Side-chain chemistry of a nanobody interface with a four helix bundle protein

A site that mixes charged and nonpolar side chains poses a chemical problem: a binder must cover the nonpolar surface without cutting the charges off from water or a partner. Here the site spans helices and loops of a four helix bundle protein, and the binder is a nanobody (VHH).

Target sequence: MKILDMKFKFEDLIIWQKAMDIGEDMNTLSRSFPKRELYNLSSQLRRASDSIALNISEGSILQSGAEYRKFLGYAIRSNAEVVTCLHKSKRRNYISEDDFLKYYKNCFDLMNMTIAFRNRIKI

Starting binder: QVQLQESGGGLVQAGGSLRLSCAASGSISGIFDMGWYRQAPGKQRELVAHSLFGGFTEYADSVKGRFTISRDNAKNTVYLQMNSLKPEDTAVYYCNAFQFRSASEIYDYWGQGTQVTVSS

Predicted structure:
Amino acid sequence: MKILDMKFKFEDLIIWQKAMDIGEDMNTLSRSFPKRELYNLSSQLRRASDSIALNISEGSILQSGAEYRKFLGYAIRSNAEVVTCLHKSKRRNYISEDDFLKYYKNCFDLMNMTIAFRNRIKI
Amino acid sequence: QVQLQESGGGLVQAGGSLRLSCAASGSISGIFDMGWYRQAPGKQRELVAHSLFGGFTEYADSVKGRFTISRDNAKNTVYLQMNSLKPEDTAVYYCNAFQFRSASEIYDYWGQGTQVTVSS
């Protein structure tokens, strides 16, 4: 096996891949915020959005259904924090209505998919 | 559409073994988990065992140590090795596959079922 063929199984999880995309999108989006937000809303948005994928990967490695579901719960909570940060960004006029609707939909879809995934862990 | 083809059911004496197979075909991308459920007459369908994408497996308490699920991802086939069979294992066994392709393409597929009968 060549080193280029090595891959963690969670890298093929669609919820992890979408969470990674959201993390990158929020990193880019938060750069446009006013400098006064650098250690406030910008930081909150980046941290919450990066945490979604981190929790999915951590849960996927565990050999316990209970722990797996727990970490997916953390991912769901981080997703909700991103949505709240998006609402704040819209209310403060940092993002366009089109950007808000796009990222809100991405978070909504990921939340539903993560819940559906968690529900498949039955024991 | 995904099609599930089950095989391996039948009649067996208590203490015996059977191996069930289920092959998925069609538009199989995004199949997340495959597994087996069973339904005895007058009872609700219950999870027997399933294999999630990534290799995580779950077993009903009533079959732990006796049944083993395995999955051949290259063939999109899941197997259930049933050892030390008991009369209470008698049921119709259904293959199940859960498919995730997007937020709006989440599908649950079932096979037609295969009868397993364990005589005393």
């Amino acid at each position: 096996m060549k080193i280029l063929d090595m891959k963690f199984k969670f890298e093929d999880l669609i919820i992890w891949q979408k969470a990674m995309d959201i993390g990158e999108d929020m990193n880019t989006l938060s750069r446009s915020f006013p400098k006064r937000e650098l250690y406030n809303l910008s930081s909150q948005l980046r941290r919450a959005s990066d945490s979604i994928a981190l929790n999915i990967s951590e849960g996927s490695i565990l050999q316990s259904g209970a722990e797996y579901r727990k970490f997916l719960g953390y991912a769901i909570r981080s997703n909700a924090e991103v949505v709240t940060c998006l609402h704040k960004s819209k209310r403060r006029n940092y993002i366009s209505e089109d950007d808000f609707l796009k990222y809100y939909k991405n978070c909504f879809d990921l939340m539903n998919m993560t819940i559906a995934f968690r529900n498949r862990i039955k024991i | 559409q995904v099609q599930l083809q089950e095989s391996g059911g039948g009649l067996v004496q208590a203490g015996g073994s059977l191996r069930l197979s289920c092959a998925a075909s069609g538009s199989i991308s995004g199949i997340f988990d495959m597994g087996w459920y069973r339904q005895a007459p007058g009872k609700q369908r219950e999870l027997v065992a399933h294999s999630l994408f990534g290799g995580f497996t779950e077993y009903a308490d009533s079959v732990k140590g006796r049944f083993t699920i395995s999955r051949d991802n290259a063939k999109n086939t899941v197997y259930l090795q049933m050892n030390s069979l008991k009369p209470e294992d008698t049921a119709v066994y259904y293959c199940n596959a859960f498919q995730f392709r997007s937020a709006s393409e989440i599908y649950d597929y079932w096979g037609q079922g295969t009868q397993v009968t364990v005589s005393s």

All structures and binding outcomes are computational estimates, and none has been measured. Residues are numbered sequentially along each chain, not by an antibody scheme. Each design makes one swap in the reference, the best binder so far, and is compared with it. A swap is carried forward only where stated.

1. The binder is modified by swapping phenylalanine 32 to aspartate, and its predicted affinity falls. In CDR1, Phe32 rests against the target's Phe117 and Arg120, whereas the variant cannot be placed reliably. A carboxylate might pair with arginine, but probably cannot replace the ring's nonpolar surface.

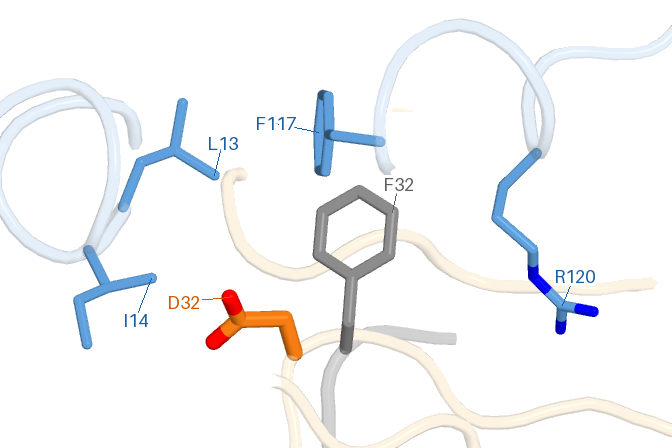
Phenylalanine 32 (gray) to aspartate (orange), with target residues in blue, including Phe117 and Arg120. These views use one predicted model apiece and draw its polar contacts as dashes; the text goes by what most predictions agree on, which may be fewer bonds.

2. With phenylalanine 56 changed to tyrosine, predicted affinity drops sharply. This CDR2 ring lies against target residues Gln63, Ser64, Gly65 and Tyr68. The variant has no dependable bound structure, so the contacts do not explain why one hydroxyl costs so much in this background.

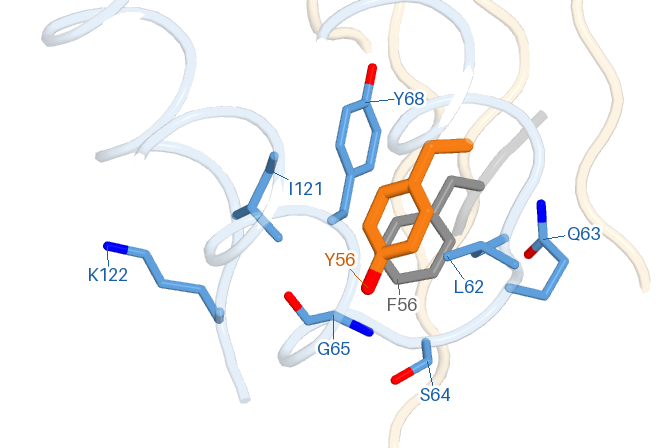
Phenylalanine 56 to tyrosine, beside the target's Gln63, Ser64, Gly65 and Tyr68.

3. For binding, swapping glutamate 58 to isoleucine is predicted to be harmful. Glu58, in CDR2, touches the target's last three residues, Ile121, Lys122 and Ile123, and hydrogen bonds to the backbone of the latter two. The variant's placement is uncertain, plausibly because a hydrocarbon side chain cannot form such bonds.

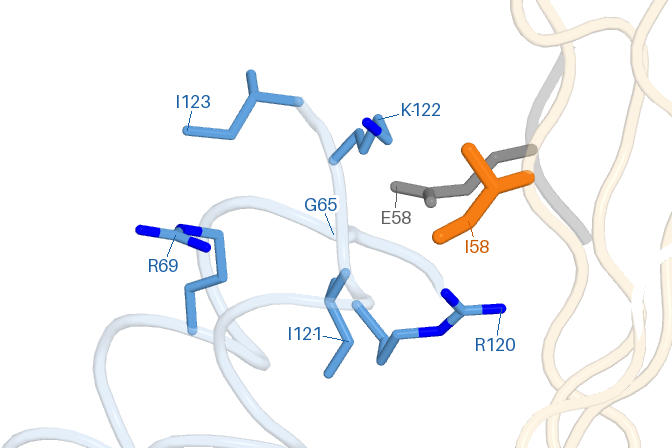
Glutamate 58 to isoleucine, near the target's Ile121, Lys122 and Ile123.

4. Swapping alanine 103 to histidine modifies CDR3, and computed affinity falls steeply. The alanine sits against Asp109 and Met113 on a target helix. No trustworthy complex emerges with histidine, whose ring may be too bulky here.

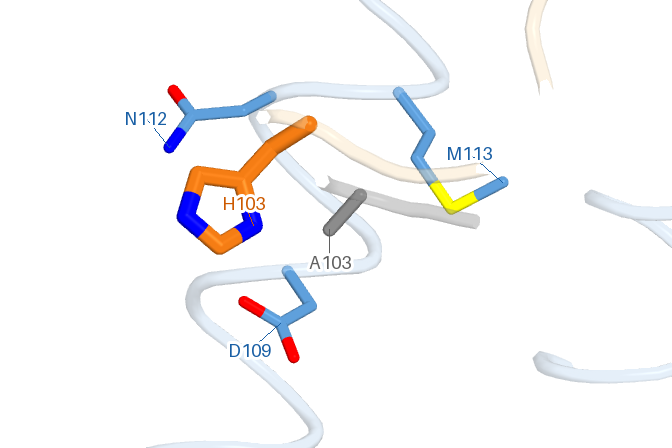
Alanine 103 to histidine, with the target's Asp109, Asn112 and Met113.

5. With glutamate 58 shortened to aspartate, expected affinity is much lower, and the binding mode is unresolved. Since the charge is preserved, reach may be what matters: one methylene fewer could leave the carboxylate short of the target backbone at Lys122 and Ile123.

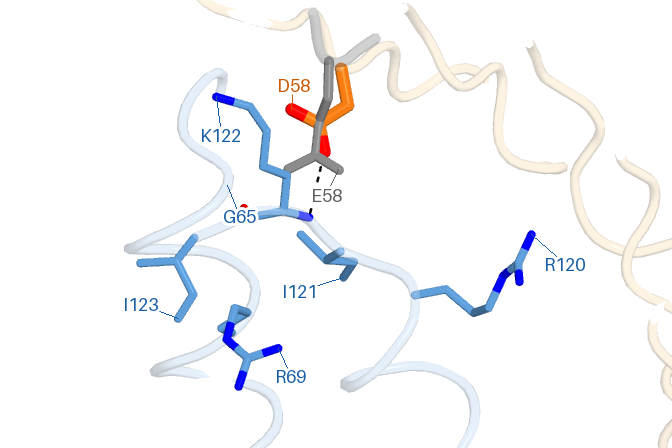
Glutamate 58 to aspartate, near target residues Ile121 to Ile123.

6. Swapping phenylalanine 53 to isoleucine is predicted to benefit binding. In CDR2, the ring touches the target's Asp12 and Leu13, while isoleucine keeps only Asp12. Contact with target Ile121 also passes from the binder's Leu52 to its Phe56. The smaller side chain may let the loop settle differently, though the contacts give no clear cause. This design becomes the reference.

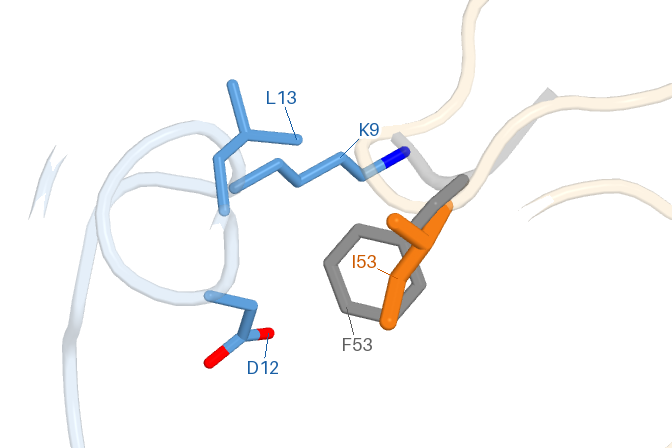
Phenylalanine 53 to isoleucine, with the target's Lys9, Asp12 and Leu13.

7. The binder is next altered by swapping glutamate 58 to asparagine, and modelled affinity falls a long way. The variant finds no settled position against the target. Asparagine can hydrogen bond but is as short as aspartate, so the three replacements together suggest that reaching the target's terminal backbone takes both length and polarity.

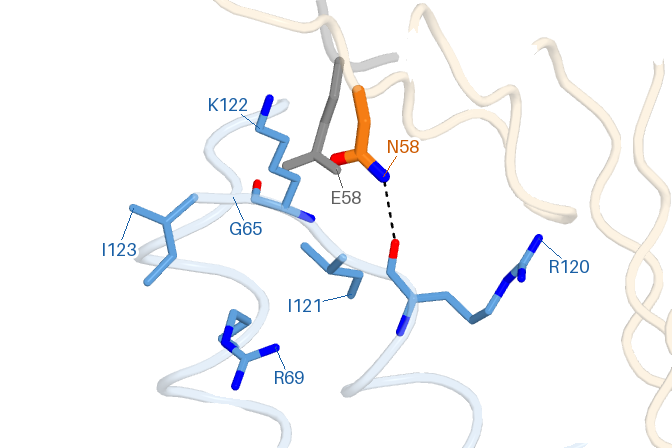
Glutamate 58 to asparagine, beside the target's Ile121, Lys122 and Ile123.

8. With phenylalanine 98 changed to tyrosine, predicted affinity declines severely. Phe98, in CDR3, lies against target Arg120, and the variant yields no credible complex. The hydroxyl may lack room or a partner beside an arginine that the starting binder already surrounds closely.

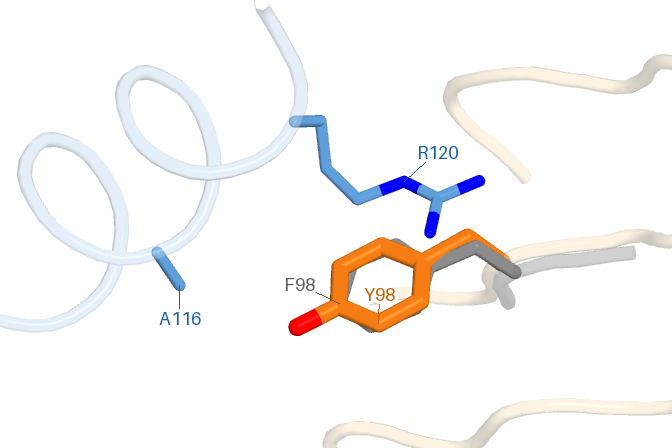
Phenylalanine 98 to tyrosine, with the target's Ala116 and Arg120.

9. For predicted binding, swapping threonine 57 to glutamine is inconsequential. Thr57, in CDR2, hydrogen bonds through its backbone to target Gln63, whereas glutamine makes no lasting contact. That bond therefore appears dispensable.

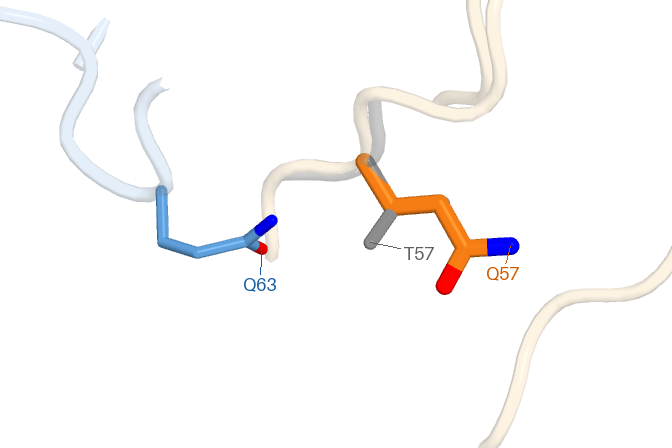
Threonine 57 to glutamine, near the target's Gln63.

10. The binder is modified by swapping alanine 103 to methionine, and its computed affinity falls. Methionine meets target Asn112 instead of Asp109, and the interface shifts. The binder's Ile31 gains Met113 and Phe117, and its Leu52 gains Arg120. Its Phe32 loses Phe117, Ile53 loses Asp12, and Asn96 loses a hydrogen bond to Arg120. As with histidine, bulk seems to disturb the fit.

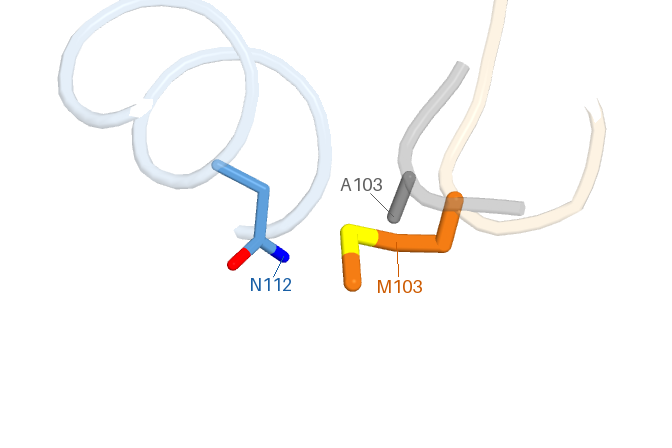
Alanine 103 to methionine near target Asn112, with the old binder laid onto the new pose.

11. With serine 102 changed to histidine, expected affinity holds steady. This CDR3 serine only grazes target Met113, and histidine has no persistent contact, although the binder's Leu52 regains Ile121. Position 102 seems peripheral.

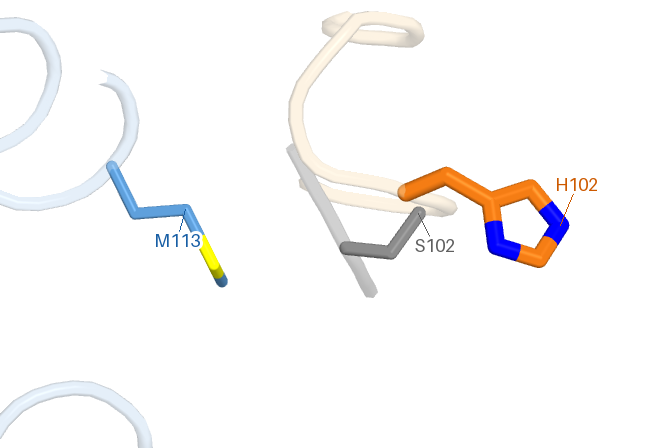
Serine 102 to histidine, near the target's Met113.

12. For binding, swapping phenylalanine 100 to tyrosine is predicted to be detrimental. The CDR3 ring keeps the target's Met113 and Ala116 and adds Asn112. Elsewhere, the gains and losses match those of design 10, including the broken hydrogen bond from binder Asn96 to Arg120. A hydroxyl may suit this largely nonpolar patch poorly enough to shift the binder.

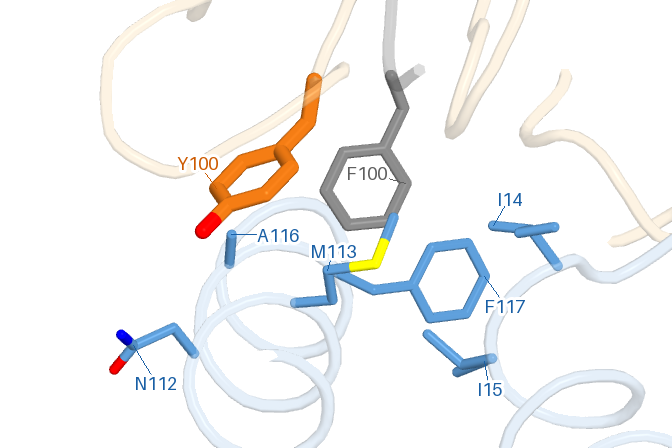
Phenylalanine 100 to tyrosine, among the target's Asn112, Met113, Ala116 and Phe117.

13. Swapping phenylalanine 56 to serine alters CDR2, and predicted affinity falls greatly. In the reference, the ring spans the target's Gln63, Ser64, Gly65, Tyr68 and Ile121. Serine is presumably too small to bridge them, and the variant's orientation on the target remains uncertain.

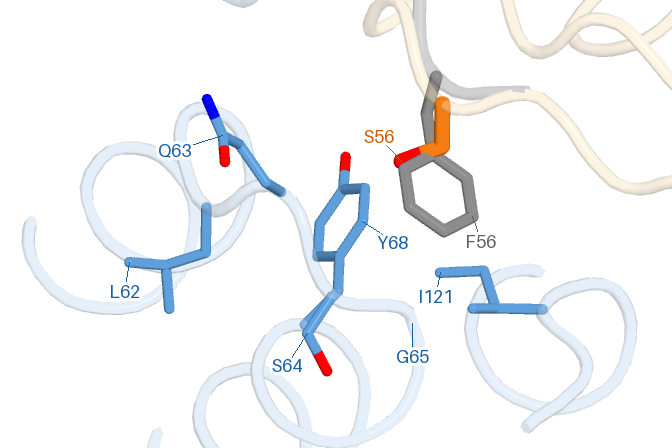
Phenylalanine 56 to serine, with the target's Gln63 to Gly65, Tyr68 and Ile121.

14. With alanine 103 reduced to glycine, modelled affinity rises. Alanine presses against target Asp109, while glycine merely brushes Lys105, Asp109 and Met113. The binder's Ser104 now meets Asp109, Ile106 meets Ala116, and Leu52 meets Ile121. Its framework Leu47 leaves Lys122 and Ile123, and Asn96 loses its bond to Arg120, so that loss alone is unlikely to explain designs 10 and 12. Removing the methyl may let CDR3 lie better along the helix, consistent with the cost of larger residues. This design becomes the reference, retaining Ile53.

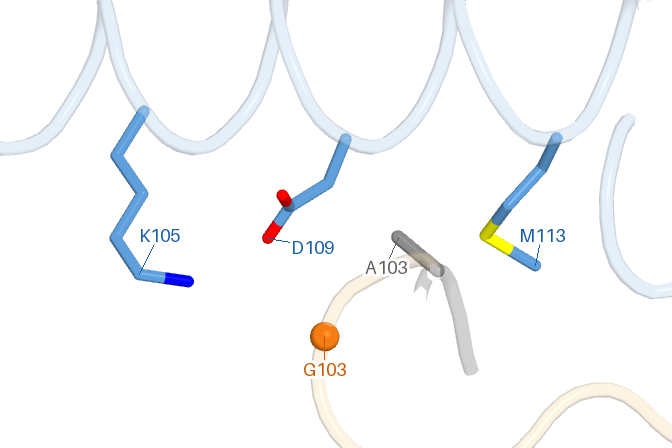
Alanine 103 to glycine, with the target's Lys105, Asp109 and Met113.

15. For computed binding, swapping glycine 54 to glutamate makes little difference. The CDR2 glycine just skims the target's Lys9 and Leu13, whereas glutamate lies against both and against Tyr68, to which it hydrogen bonds. However, binder Ile53 loses Asp12 and Glu58 loses its packing against Ile123, which may offset the gains.

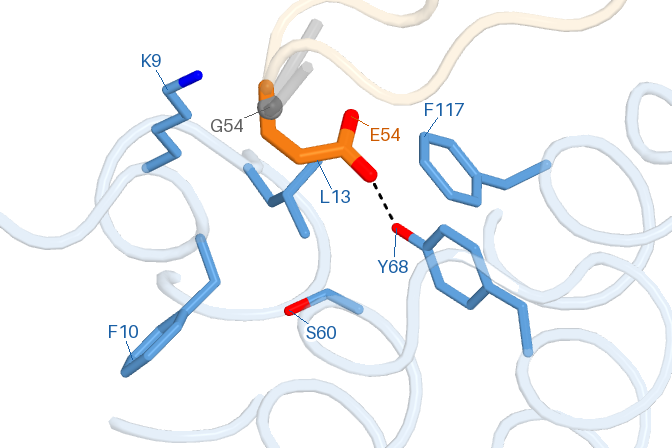
Glycine 54 to glutamate, near the target's Lys9, Leu13 and Tyr68.

16. The binder is modified by swapping phenylalanine 98 to leucine, and its predicted affinity stays about level. Leucine preserves the contact with target Arg120. The binder's Leu52 gains Arg120 as Phe32 loses it, Phe100 gains Ala116, and Glu58 releases Ile123, hydrogen bond included. Taken with the tyrosine result, this suggests that position 98 needs a nonpolar side chain, though not necessarily a ring.

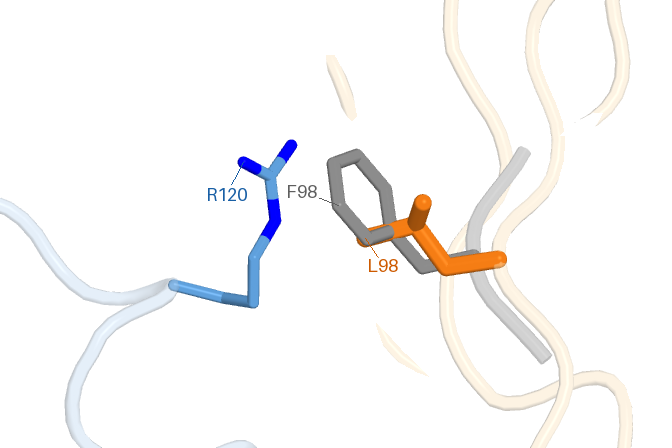
Phenylalanine 98 to leucine, beside the target's Arg120.

17. With phenylalanine 56 changed to tyrosine in the present reference, predicted affinity rises. The ring keeps the target's Gln63, Ser64, Gly65, Tyr68 and Ile121 and adds a hydrogen bond to the Gly65 backbone, a plausible source of the gain, while binder Glu58 stops packing against Ile123. The same swap is strongly unfavorable in design 2, which lacks Ile53 and Gly103. Either or both may position the ring to make the bond, but no design separates them. Tyr56 joins the reference.

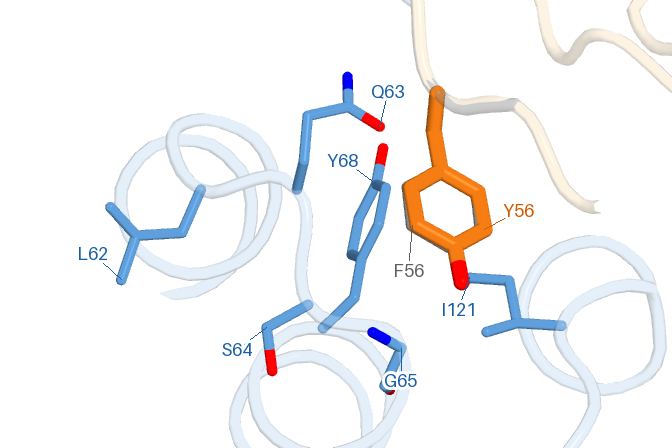
Phenylalanine 56 to tyrosine, with the target's Gly65, Tyr68 and Ile121.

18. For binding, swapping tyrosine 56 to methionine is predicted to be very harmful. Methionine retains the target's Tyr68 and Ile121 but gives up Gln63, Ser64 and Gly65, along with the hydrogen bond. As with serine, the likely deficit is a broad, flat ring to cover this stretch.

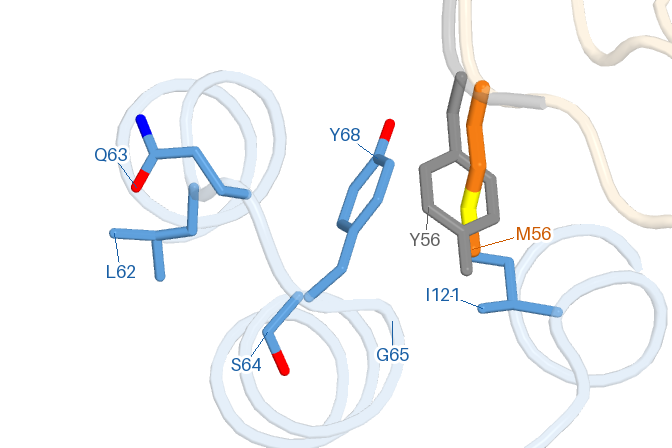
Tyrosine 56 to methionine, with the target's Gln63 to Gly65, Tyr68 and Ile121.

The best binder overall is design 17, which carries Ile53, Tyr56 and Gly103. It is predicted to bind far better than the starting nanobody, with a confidently modelled interface.

Final binder: QVQLQESGGGLVQAGGSLRLSCAASGSISGIFDMGWYRQAPGKQRELVAHSLIGGYTEYADSVKGRFTISRDNAKNTVYLQMNSLKPEDTAVYYCNAFQFRSGSEIYDYWGQGTQVTVSS

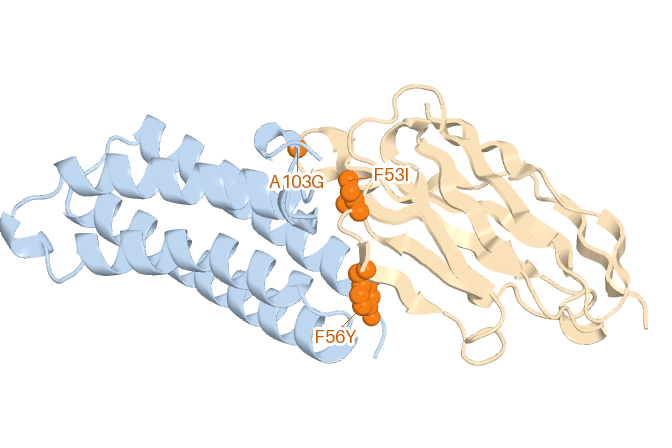
The final complex, with the target in pale blue, the binder in pale orange and side chains that differ from the start as orange spheres.

The predictions favor a binder that surrounds the target's Arg120. In the final model, Asp33 forms a salt bridge with it, Tyr37 hydrogen bonds to it and His50 to its backbone, although none of these three is varied here. Nonpolar side chains complete the enclosure: Phe32, Leu52 and Phe98, where leucine also serves. Binder Phe100 covers the target's Ile14, Ile15, Met113 and Phe117.

Across Gln63 to Tyr68, the predictions favor an aromatic ring at binder position 56, with tyrosine preferred once Ile53 and Gly103 are present. They also favor glutamate at 58 to reach the backbone of target Lys122, isoleucine over phenylalanine at 53 beside Asp12, and glycine at 103, where CDR3 runs along the helix. Binder positions 54, 57 and 102 tolerate the swaps tried without gain. The changes to avoid, by these predictions, are aspartate at 32, loss of the ring at 56, a shorter or nonpolar residue at 58, a hydroxyl on the rings at 98 and 100, and bulk at 103.